A binder for this site has to deal with oil and charge together. The target, a DUF2344 domain-containing protein from Chloroflexota, presents hydrophobic residues in its loops and strands, closely flanked by acidic side chains that are costly to bury without a polar partner.

Target sequence: MMRVRINFDKTEEMRFTSHLDMYRTWERTLRRACLPLAYTQGYKPHPRLQIAAALPLGFTSSNDLIDLWLEQDIPISTIQACIEAALPPGIKLNSIHAVPINQPSLQALLMASEYRITFLEAITDLEQRVQTIIQKPSVIIERKGKPRDLRPLILSIEIFLDSGSRHQGIQVLLKTDPANHARPDELILAMGIAPEKAVFHRQKLYFSQEIGASQS

Starting minibinder, 91 residues: SAAEEIQRLAKRAMILANKVAMPADELDEEDLRKILRELNRIQRRLRRLRRASSSSSQRAEIRKLERQVERYKRNAQRELEEARREAARRR

Predicted structure:
């Protein structure tokens, strides 16, 4: 049994593919690649796949991770060629490597996510809005009728000007909390900015321990 | 200018696509039909701008936007079909 970790991007062509649909897309891709997938146990076995972190609908990403299990040891170069031939538009393969079979799940190791948020319109007093959020002792939002405090989950916010579009943006590092996931669209809503006027890109995932090595 | 209009259309199309994707407010069938009509108008305007353009680089930019708008329309159409199925179950 072999555990394989794939680093991939979710690009604009797949922006409207939900987290559940991403699992289905990967399952179909891997079946087209004719790889000997290991399956889960139980009444309705599924290919054993683990996406490191759910991505909200409408987001793109860089450096996403998925783990898959194969019943046979296969050279990485063979796996890469098979997957590349089967990939749909919207998934860009960056790297593949084998990882220890007994390593904890990617979800259990996830500590934080870094987002690049670009605004489609000029934001009046963006610096002041950011400072107000940072200086508050709490940032209460309502999710499904339940209050949640975002402030402990905000590790950093940095303003940038996108060189290509010249639109303003913020680079945000959000802590992962198993009980409360920070959402970047909720953050900008708390800043008084309509989420539909922003473009969201998850740039990088951070883990509590080393999660992989270069291909051997 | 044509360049400014292309930017305005691209921004408006993105905002419409985001409204469909963002779960902030539930969109009903009428909301989705209005969004689709506006996306269709944007697509037609982009086509006219492309046909009128003498710049090959500008035409390529417009073609890229037309492909984006087509993806936005497909997503909104899927959401419209889902809204119709949900309404049928409730009735």

The binder's helix 1 reaches target R15, F16, L120, E121, E196, A198 and F200, while its helix 3 meets target E12, E13 and F16. Every structure and outcome here is computed, with nothing measured in an assay. Each round makes substitutions in the parent sequence, meaning the best design up to that point.

## Round 1: P23Y

Binder P23, in helix 1, has no stable contact with the target. In the prediction, P23Y seems to help binding greatly, and it enters the parent sequence.

The tyrosine lies against target E196 and hydrogen bonds to it. Nearby, binder A21 gains target L57, and binder M22 gains target P195 and E196. Removing proline's backbone constraint may let this whole stretch settle closer.

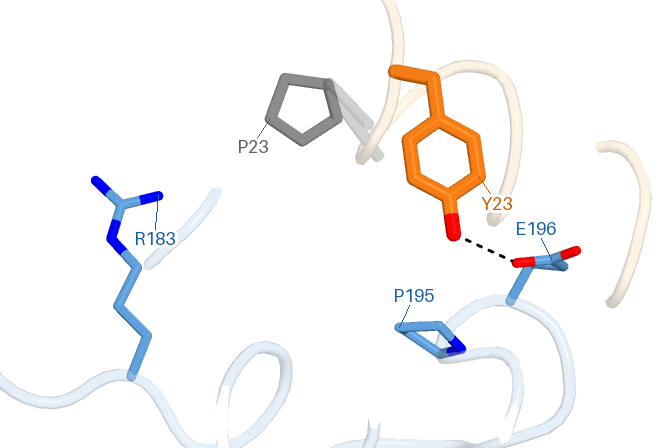
P23Y beside target R183, P195 and E196, with the old side chain gray, the new one orange and target residues blue. Dashes in these pictures mark polar contacts in a single prediction; the description keeps to bonds found in a majority of the models.

## Round 2: K11R

Binder K11, earlier in helix 1, rests against target L120 and E121. The K11R variant looks like neither a better nor a worse predicted binder, so lysine stays.

Arginine keeps target L120 but lets go of E121, suggesting that the glutamate contact contributes little.

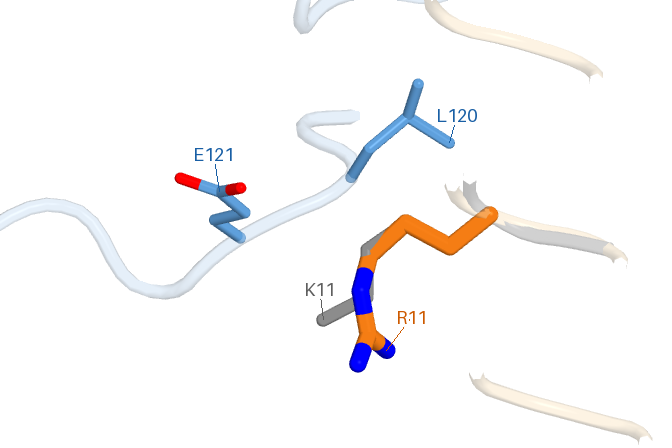
K11R with target L120 and E121.

## Round 3: K11R+R71W

K11R returns alongside a substitution in helix 3, where binder R71 touches target E13. Predicted binding drops, and the parent sequence stands.

R11 again touches only target L120, while W71 lies across target E12 and E13. Since K11R alone is neutral, suspicion falls on tryptophan, which here covers acidic residues without the charge that arginine offered.

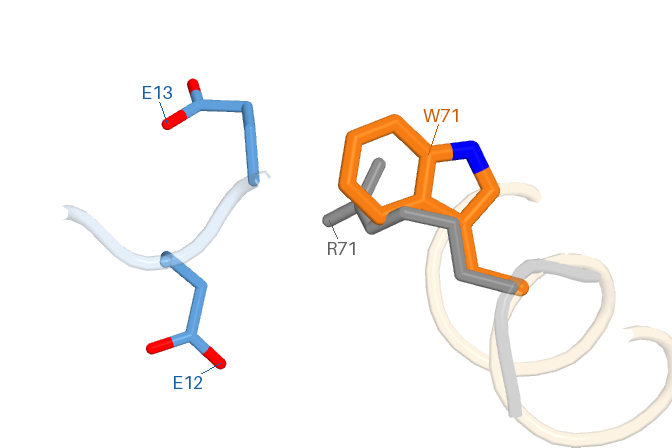
R71W with target E12 and E13.

## Round 4: I15T+K19L

In helix 1 of the parent sequence, I15 contacts target K197 and K19 contacts target E196. This variant is predicted to bind far worse, and it is dropped.

No reliable bound structure emerges, so there are no new contacts to interpret. Losing hydrophobic bulk at 15 or positive charge at 19 could each be responsible.

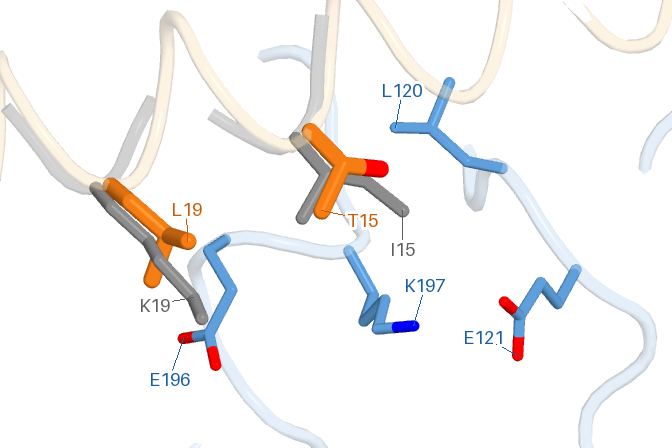
I15T+K19L with target L120, E121, E196 and K197.

## Round 5: R71W+N75F

Binder R71 still touches target E13, and N75, a turn along helix 3, touches target F16. Predicted binding surpasses that of the parent sequence, and both substitutions carry forward.

F75 meets target F16 and L57, while W71 spreads over target E12, E13, R15 and F16. Binder R78 also gains a hydrogen bond to the backbone of target F16. The rings plausibly form a shared hydrophobic cluster, which would explain why tryptophan fares better here than in round 3.

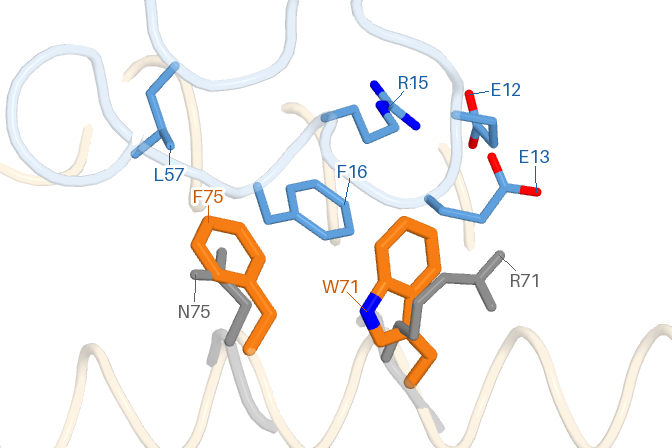
R71W+N75F with target E12, E13, R15, F16 and L57.

## Round 6: Y72L+R78S

Both positions are in helix 3: Y72 leans on target F16, and R78 bonds to that residue's backbone. The pair seems to hurt predicted binding badly and is discarded.

L72 reaches target F16 and L57, but S78 holds on to nothing, and the binder shifts, rearranging helix 1's contacts. The lost arginine may have been an anchor, though neither substitution is tested alone.

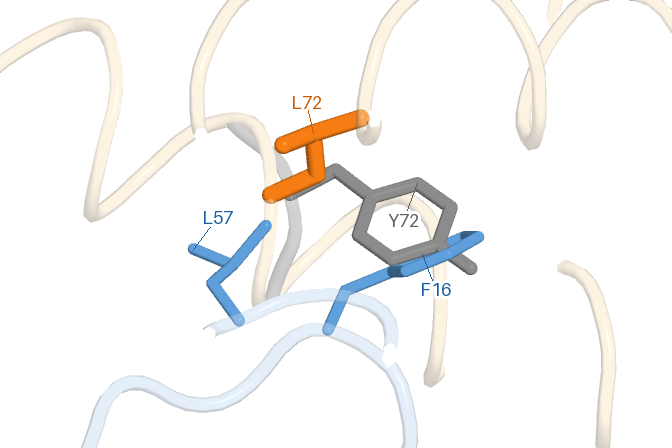
Y72L with target F16 and L57, the old binder overlaid on the new pose.

## Round 7: A24G+F75A

Binder A24 only grazes target L57 from helix 1, whereas F75 sits against both target F16 and L57. The variant looks like a worse binder in the prediction, so neither substitution stays.

G24 has no lasting contact, A75 keeps only target F16, and binder W71 loses target R15 and F16. The hydrophobic cluster appears to loosen, although glycine could also destabilize helix 1.

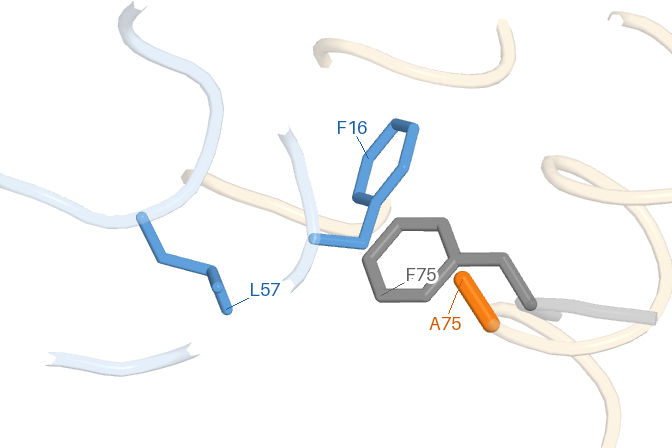
F75A with target F16 and L57.

## Round 8: M22F+Y72Q

Binder M22, in helix 1, contacts target P195, E196 and F200, while Y72 contacts target F16. Modelled binding rises, and both substitutions join the parent sequence.

F22 fits among target F59, D185, P195 and F200, a largely hydrophobic patch that should suit an aromatic ring. Q72 keeps target F16, and binder Q68 picks up target E12, though binder W71 gives up target R15 and F16. The phenylalanine is an appealing explanation, but the credit belongs to the pair.

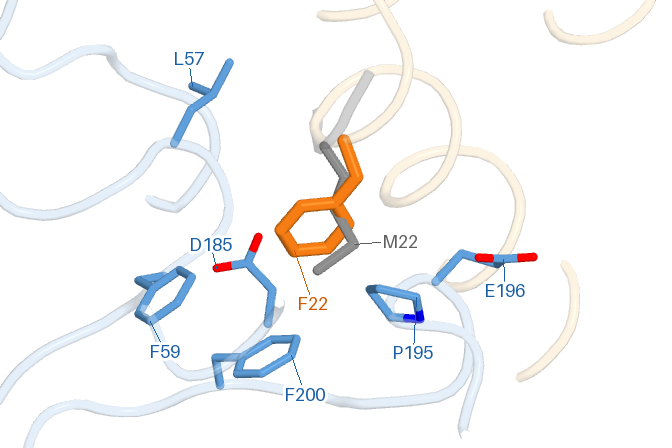
M22F with target L57, F59, D185, P195, E196 and F200.

## Round 9: Y23F

Binder Y23 lies against target E196 and hydrogen bonds to it. Without the hydroxyl, the variant is expected to bind about the same, and tyrosine is retained.

F23 touches target P195 and E196 with no hydrogen bond. Round 1's gain therefore probably owes more to packing, or to removing proline, than to that bond.

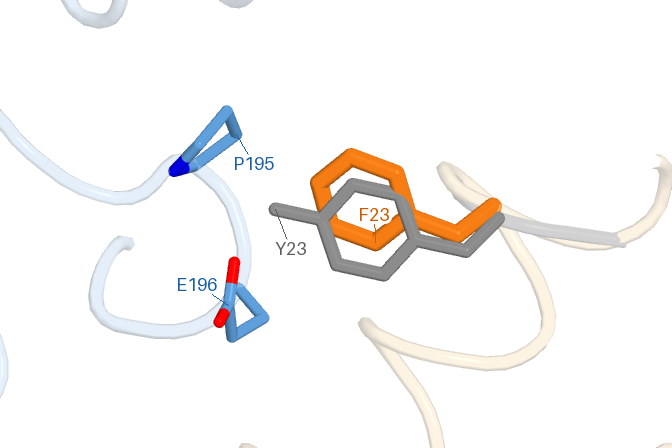
Y23F with target P195 and E196.

## Round 10: K11S+Y23M

This round replaces K11, against target L120 and E121, and Y23, against target E196. Predicted binding resembles that of the parent sequence, which remains in place.

S11 keeps target L120, and M23 only brushes target E196. Binder Q7 gains a hydrogen bond to target H167, and binder I15 reaches target L120. These may compensate, or position 23 may not need a ring once proline is gone.

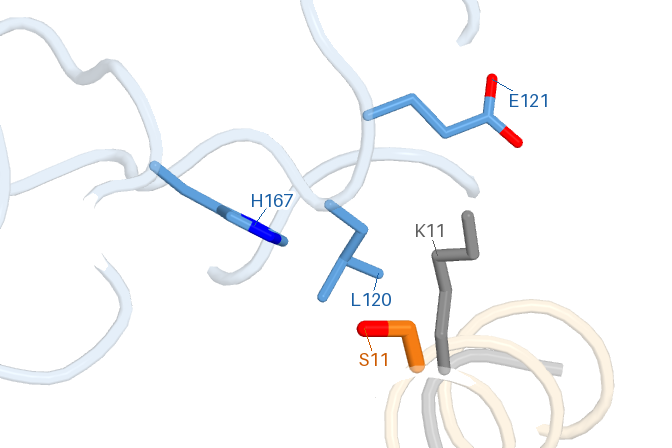
K11S with target L120, E121 and H167.

## Round 11: A17S

Binder A17 faces target F16 from helix 1. A17S seems to hurt predicted binding, so alanine stays.

Serine still touches target F16, but binder A21 loses that contact and binder I15 loses target K197. A new salt bridge from binder K11 to target E121 does not make up the difference. A hydroxyl is probably awkward against this nonpolar ring.

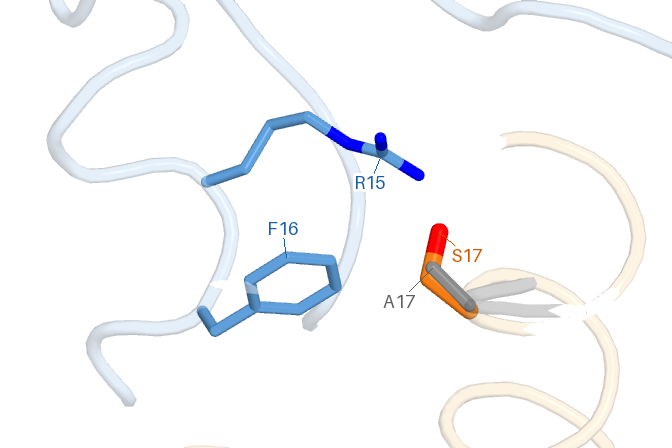
A17S with target R15 and F16.

## Round 12: K11R

K11R is tried on the updated parent sequence, where lysine still contacts target L120 and E121. Its predicted binding looks neither better nor worse, and it is not adopted.

As before, arginine touches only target L120. The site seems indifferent to which basic residue it gets.

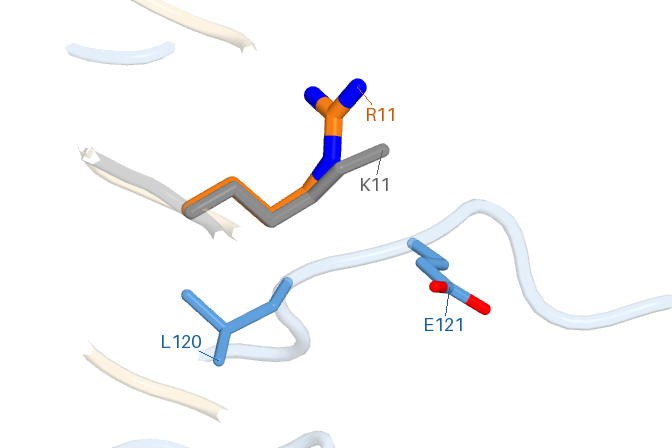
K11R with target L120 and E121.

## Round 13: W71R+F75N

These substitutions restore the starting residues where binder W71 covers target E12 and E13, and F75 covers target F16 and L57. Computed binding drops sharply, and the parent sequence keeps both rings.

R71 hydrogen bonds to the backbone of target E13, and N75 to that of target F16, but helix 3 no longer meets L57. The new bonds apparently cannot replace the surface the two rings bury, consistent with round 5.

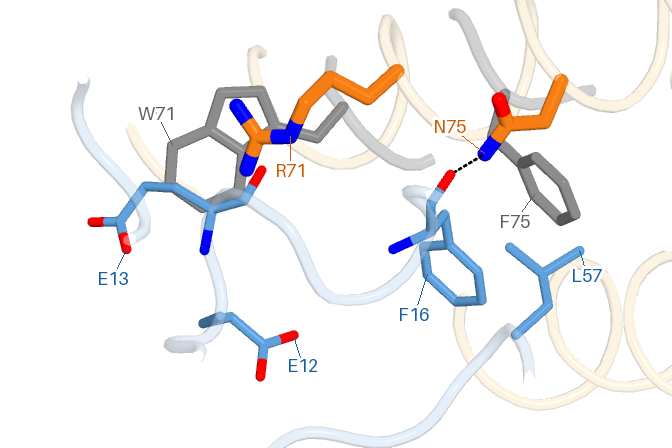
W71R+F75N with target E12, E13, F16 and L57.

## Round 14: I15V+Q68E

Binder I15 touches target E196 and K197, and Q68, in helix 3, touches target E12. The variant is predicted to bind about the same and is set aside.

V15 keeps target E196, while E68 puts a negative charge close to target E12. Any repulsion seems small or offset, perhaps by a new hydrogen bond from binder K11 to the backbone of target L120.

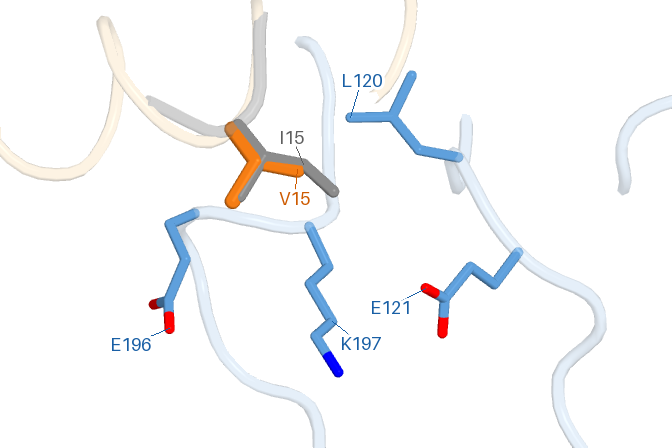
I15V with target L120, E121, E196 and K197.

## Round 15: A21M+Y23K

In helix 1, A21 nestles against target F16 and L57, and Y23 bonds to target E196. Predicted binding trails far behind that of the parent sequence, so both substitutions are rejected.

M21 touches target L57 and G58 but not F16, and K23 hardly reaches target E196 despite its opposite charge. Binder I15 loses target E196 and K197, and binder F22 loses target F59. Methionine may wedge the helix away, though lysine could share the blame.

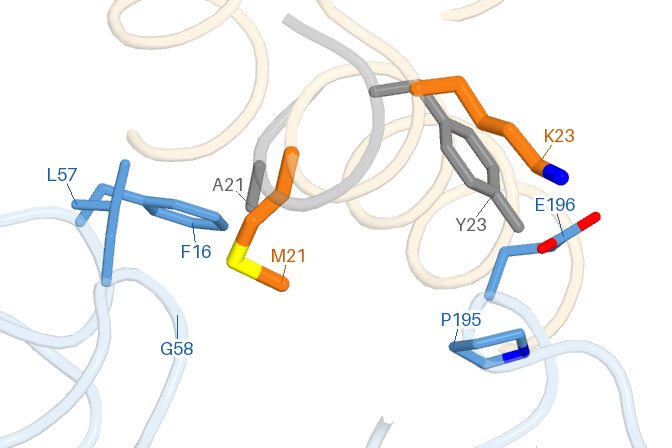
A21M+Y23K with target F16, L57, G58, P195 and E196.

## Round 16: K11Y+A17L

Larger side chains replace K11, on target L120 and E121, and A17, on target F16. Together they seem to hurt predicted binding, and neither is kept.

Y11 meets target L120 and H167, and L17 still touches target F16, but binder R78 loses its bond to that residue's backbone. Given position 11's tolerance elsewhere, crowding by leucine is the likelier cause.

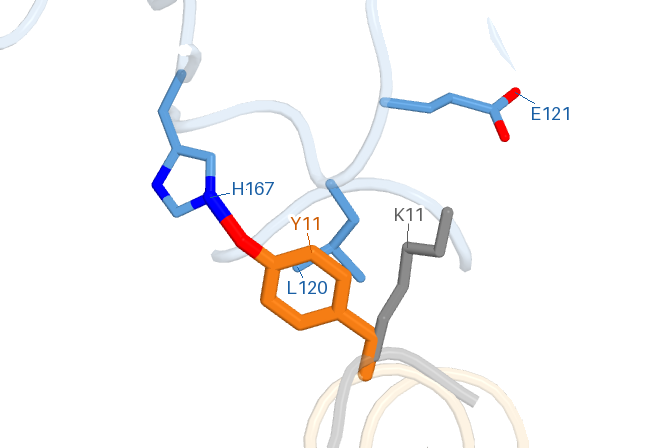
K11Y with target L120, E121 and H167.

## Round 17: Q68D+Q72M

In helix 3, Q68 contacts target E12 and Q72 contacts target F16. This variant looks like a worse predicted binder, leaving the parent sequence unchanged.

M72 keeps target F16, D68 sits near the like-charged target E12, and binder W71 loses E12. Charge alone is an incomplete explanation, since round 14 tolerates glutamate. Aspartate's shorter reach, its weaker helix preference or the methionine could all matter.

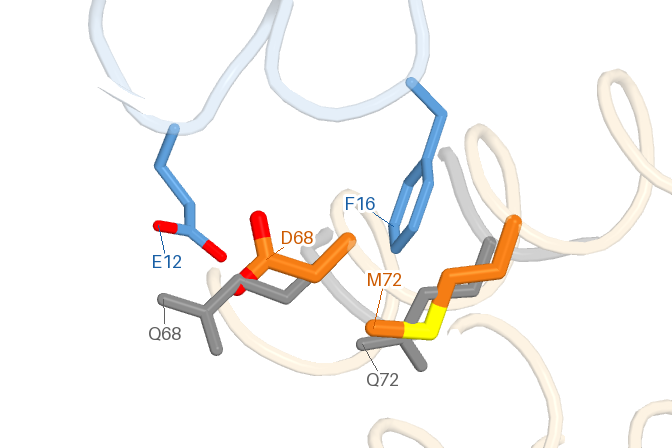
Q68D+Q72M with target E12 and F16.

## Round 18: A17G+F75N

Binder A17 and F75 both touch target F16, and F75 also touches target L57. Predicted binding holds steady, and the parent sequence stays.

G17 scarcely meets target F16, but binder M14 now contacts it. N75 bonds to that residue's backbone and touches target L57. Unlike round 13, W71 is present, which may help explain why losing the phenylalanine is tolerated.

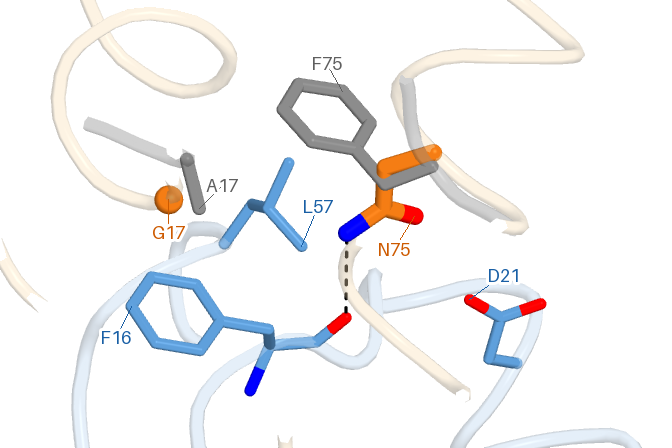
A17G+F75N with target F16, D21 and L57, the old binder overlaid on the new pose.

## What this target wants

The best design is the round 8 variant, M22F+P23Y+R71W+Y72Q+N75F. It has a confidently modelled interface and is predicted to bind far better than the start.

Final sequence: SAAEEIQRLAKRAMILANKVAFYADELDEEDLRKILRELNRIQRRLRRLRRASSSSSQRAEIRKLERQVEWQKRFAQRELEEARREAARRR

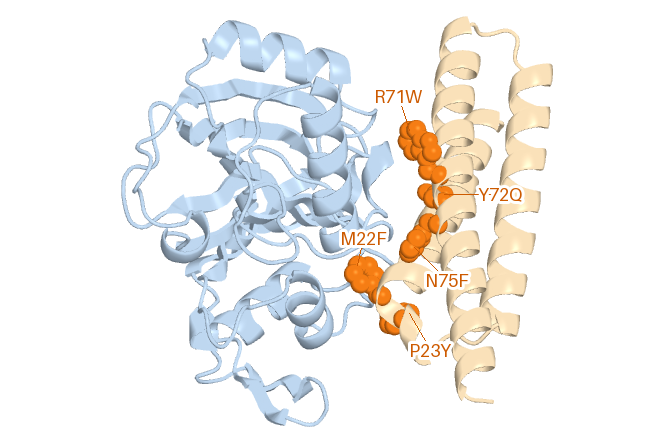
The final complex, with the target pale blue, the binder pale orange and side chains that differ from the start as orange spheres.

The predictions favor hydrophobic coverage of two target patches. Around target F16 and L57, they prefer small nonpolar residues at binder positions 17 and 21, with F75 alongside and W71 over neighboring target E12 and E13. Those rings help as a pair, although asparagine can serve at 75 in combination with G17. At target F59, P195 and F200, the favored residue is binder F22, introduced together with Q72.

Near target E196, the predictions favor replacing proline at binder position 23 with a sizeable uncharged residue, and its hydrogen bond is optional. Binder N18 bonds to the backbone of target E196 and A198, but is never varied. Keeping K19, R78 and a hydrophobic residue at 15 is prudent, though the evidence comes from paired substitutions. Position 11 accepts lysine, arginine or, with M23, serine.

The predictions argue against serine at 17, against removing both helix 3 rings and, less certainly, against bulk at 17 or 21 and the Q68D+Q72M pairing. Throughout, they seem to reward a close fit more than an extra hydrogen bond or salt bridge.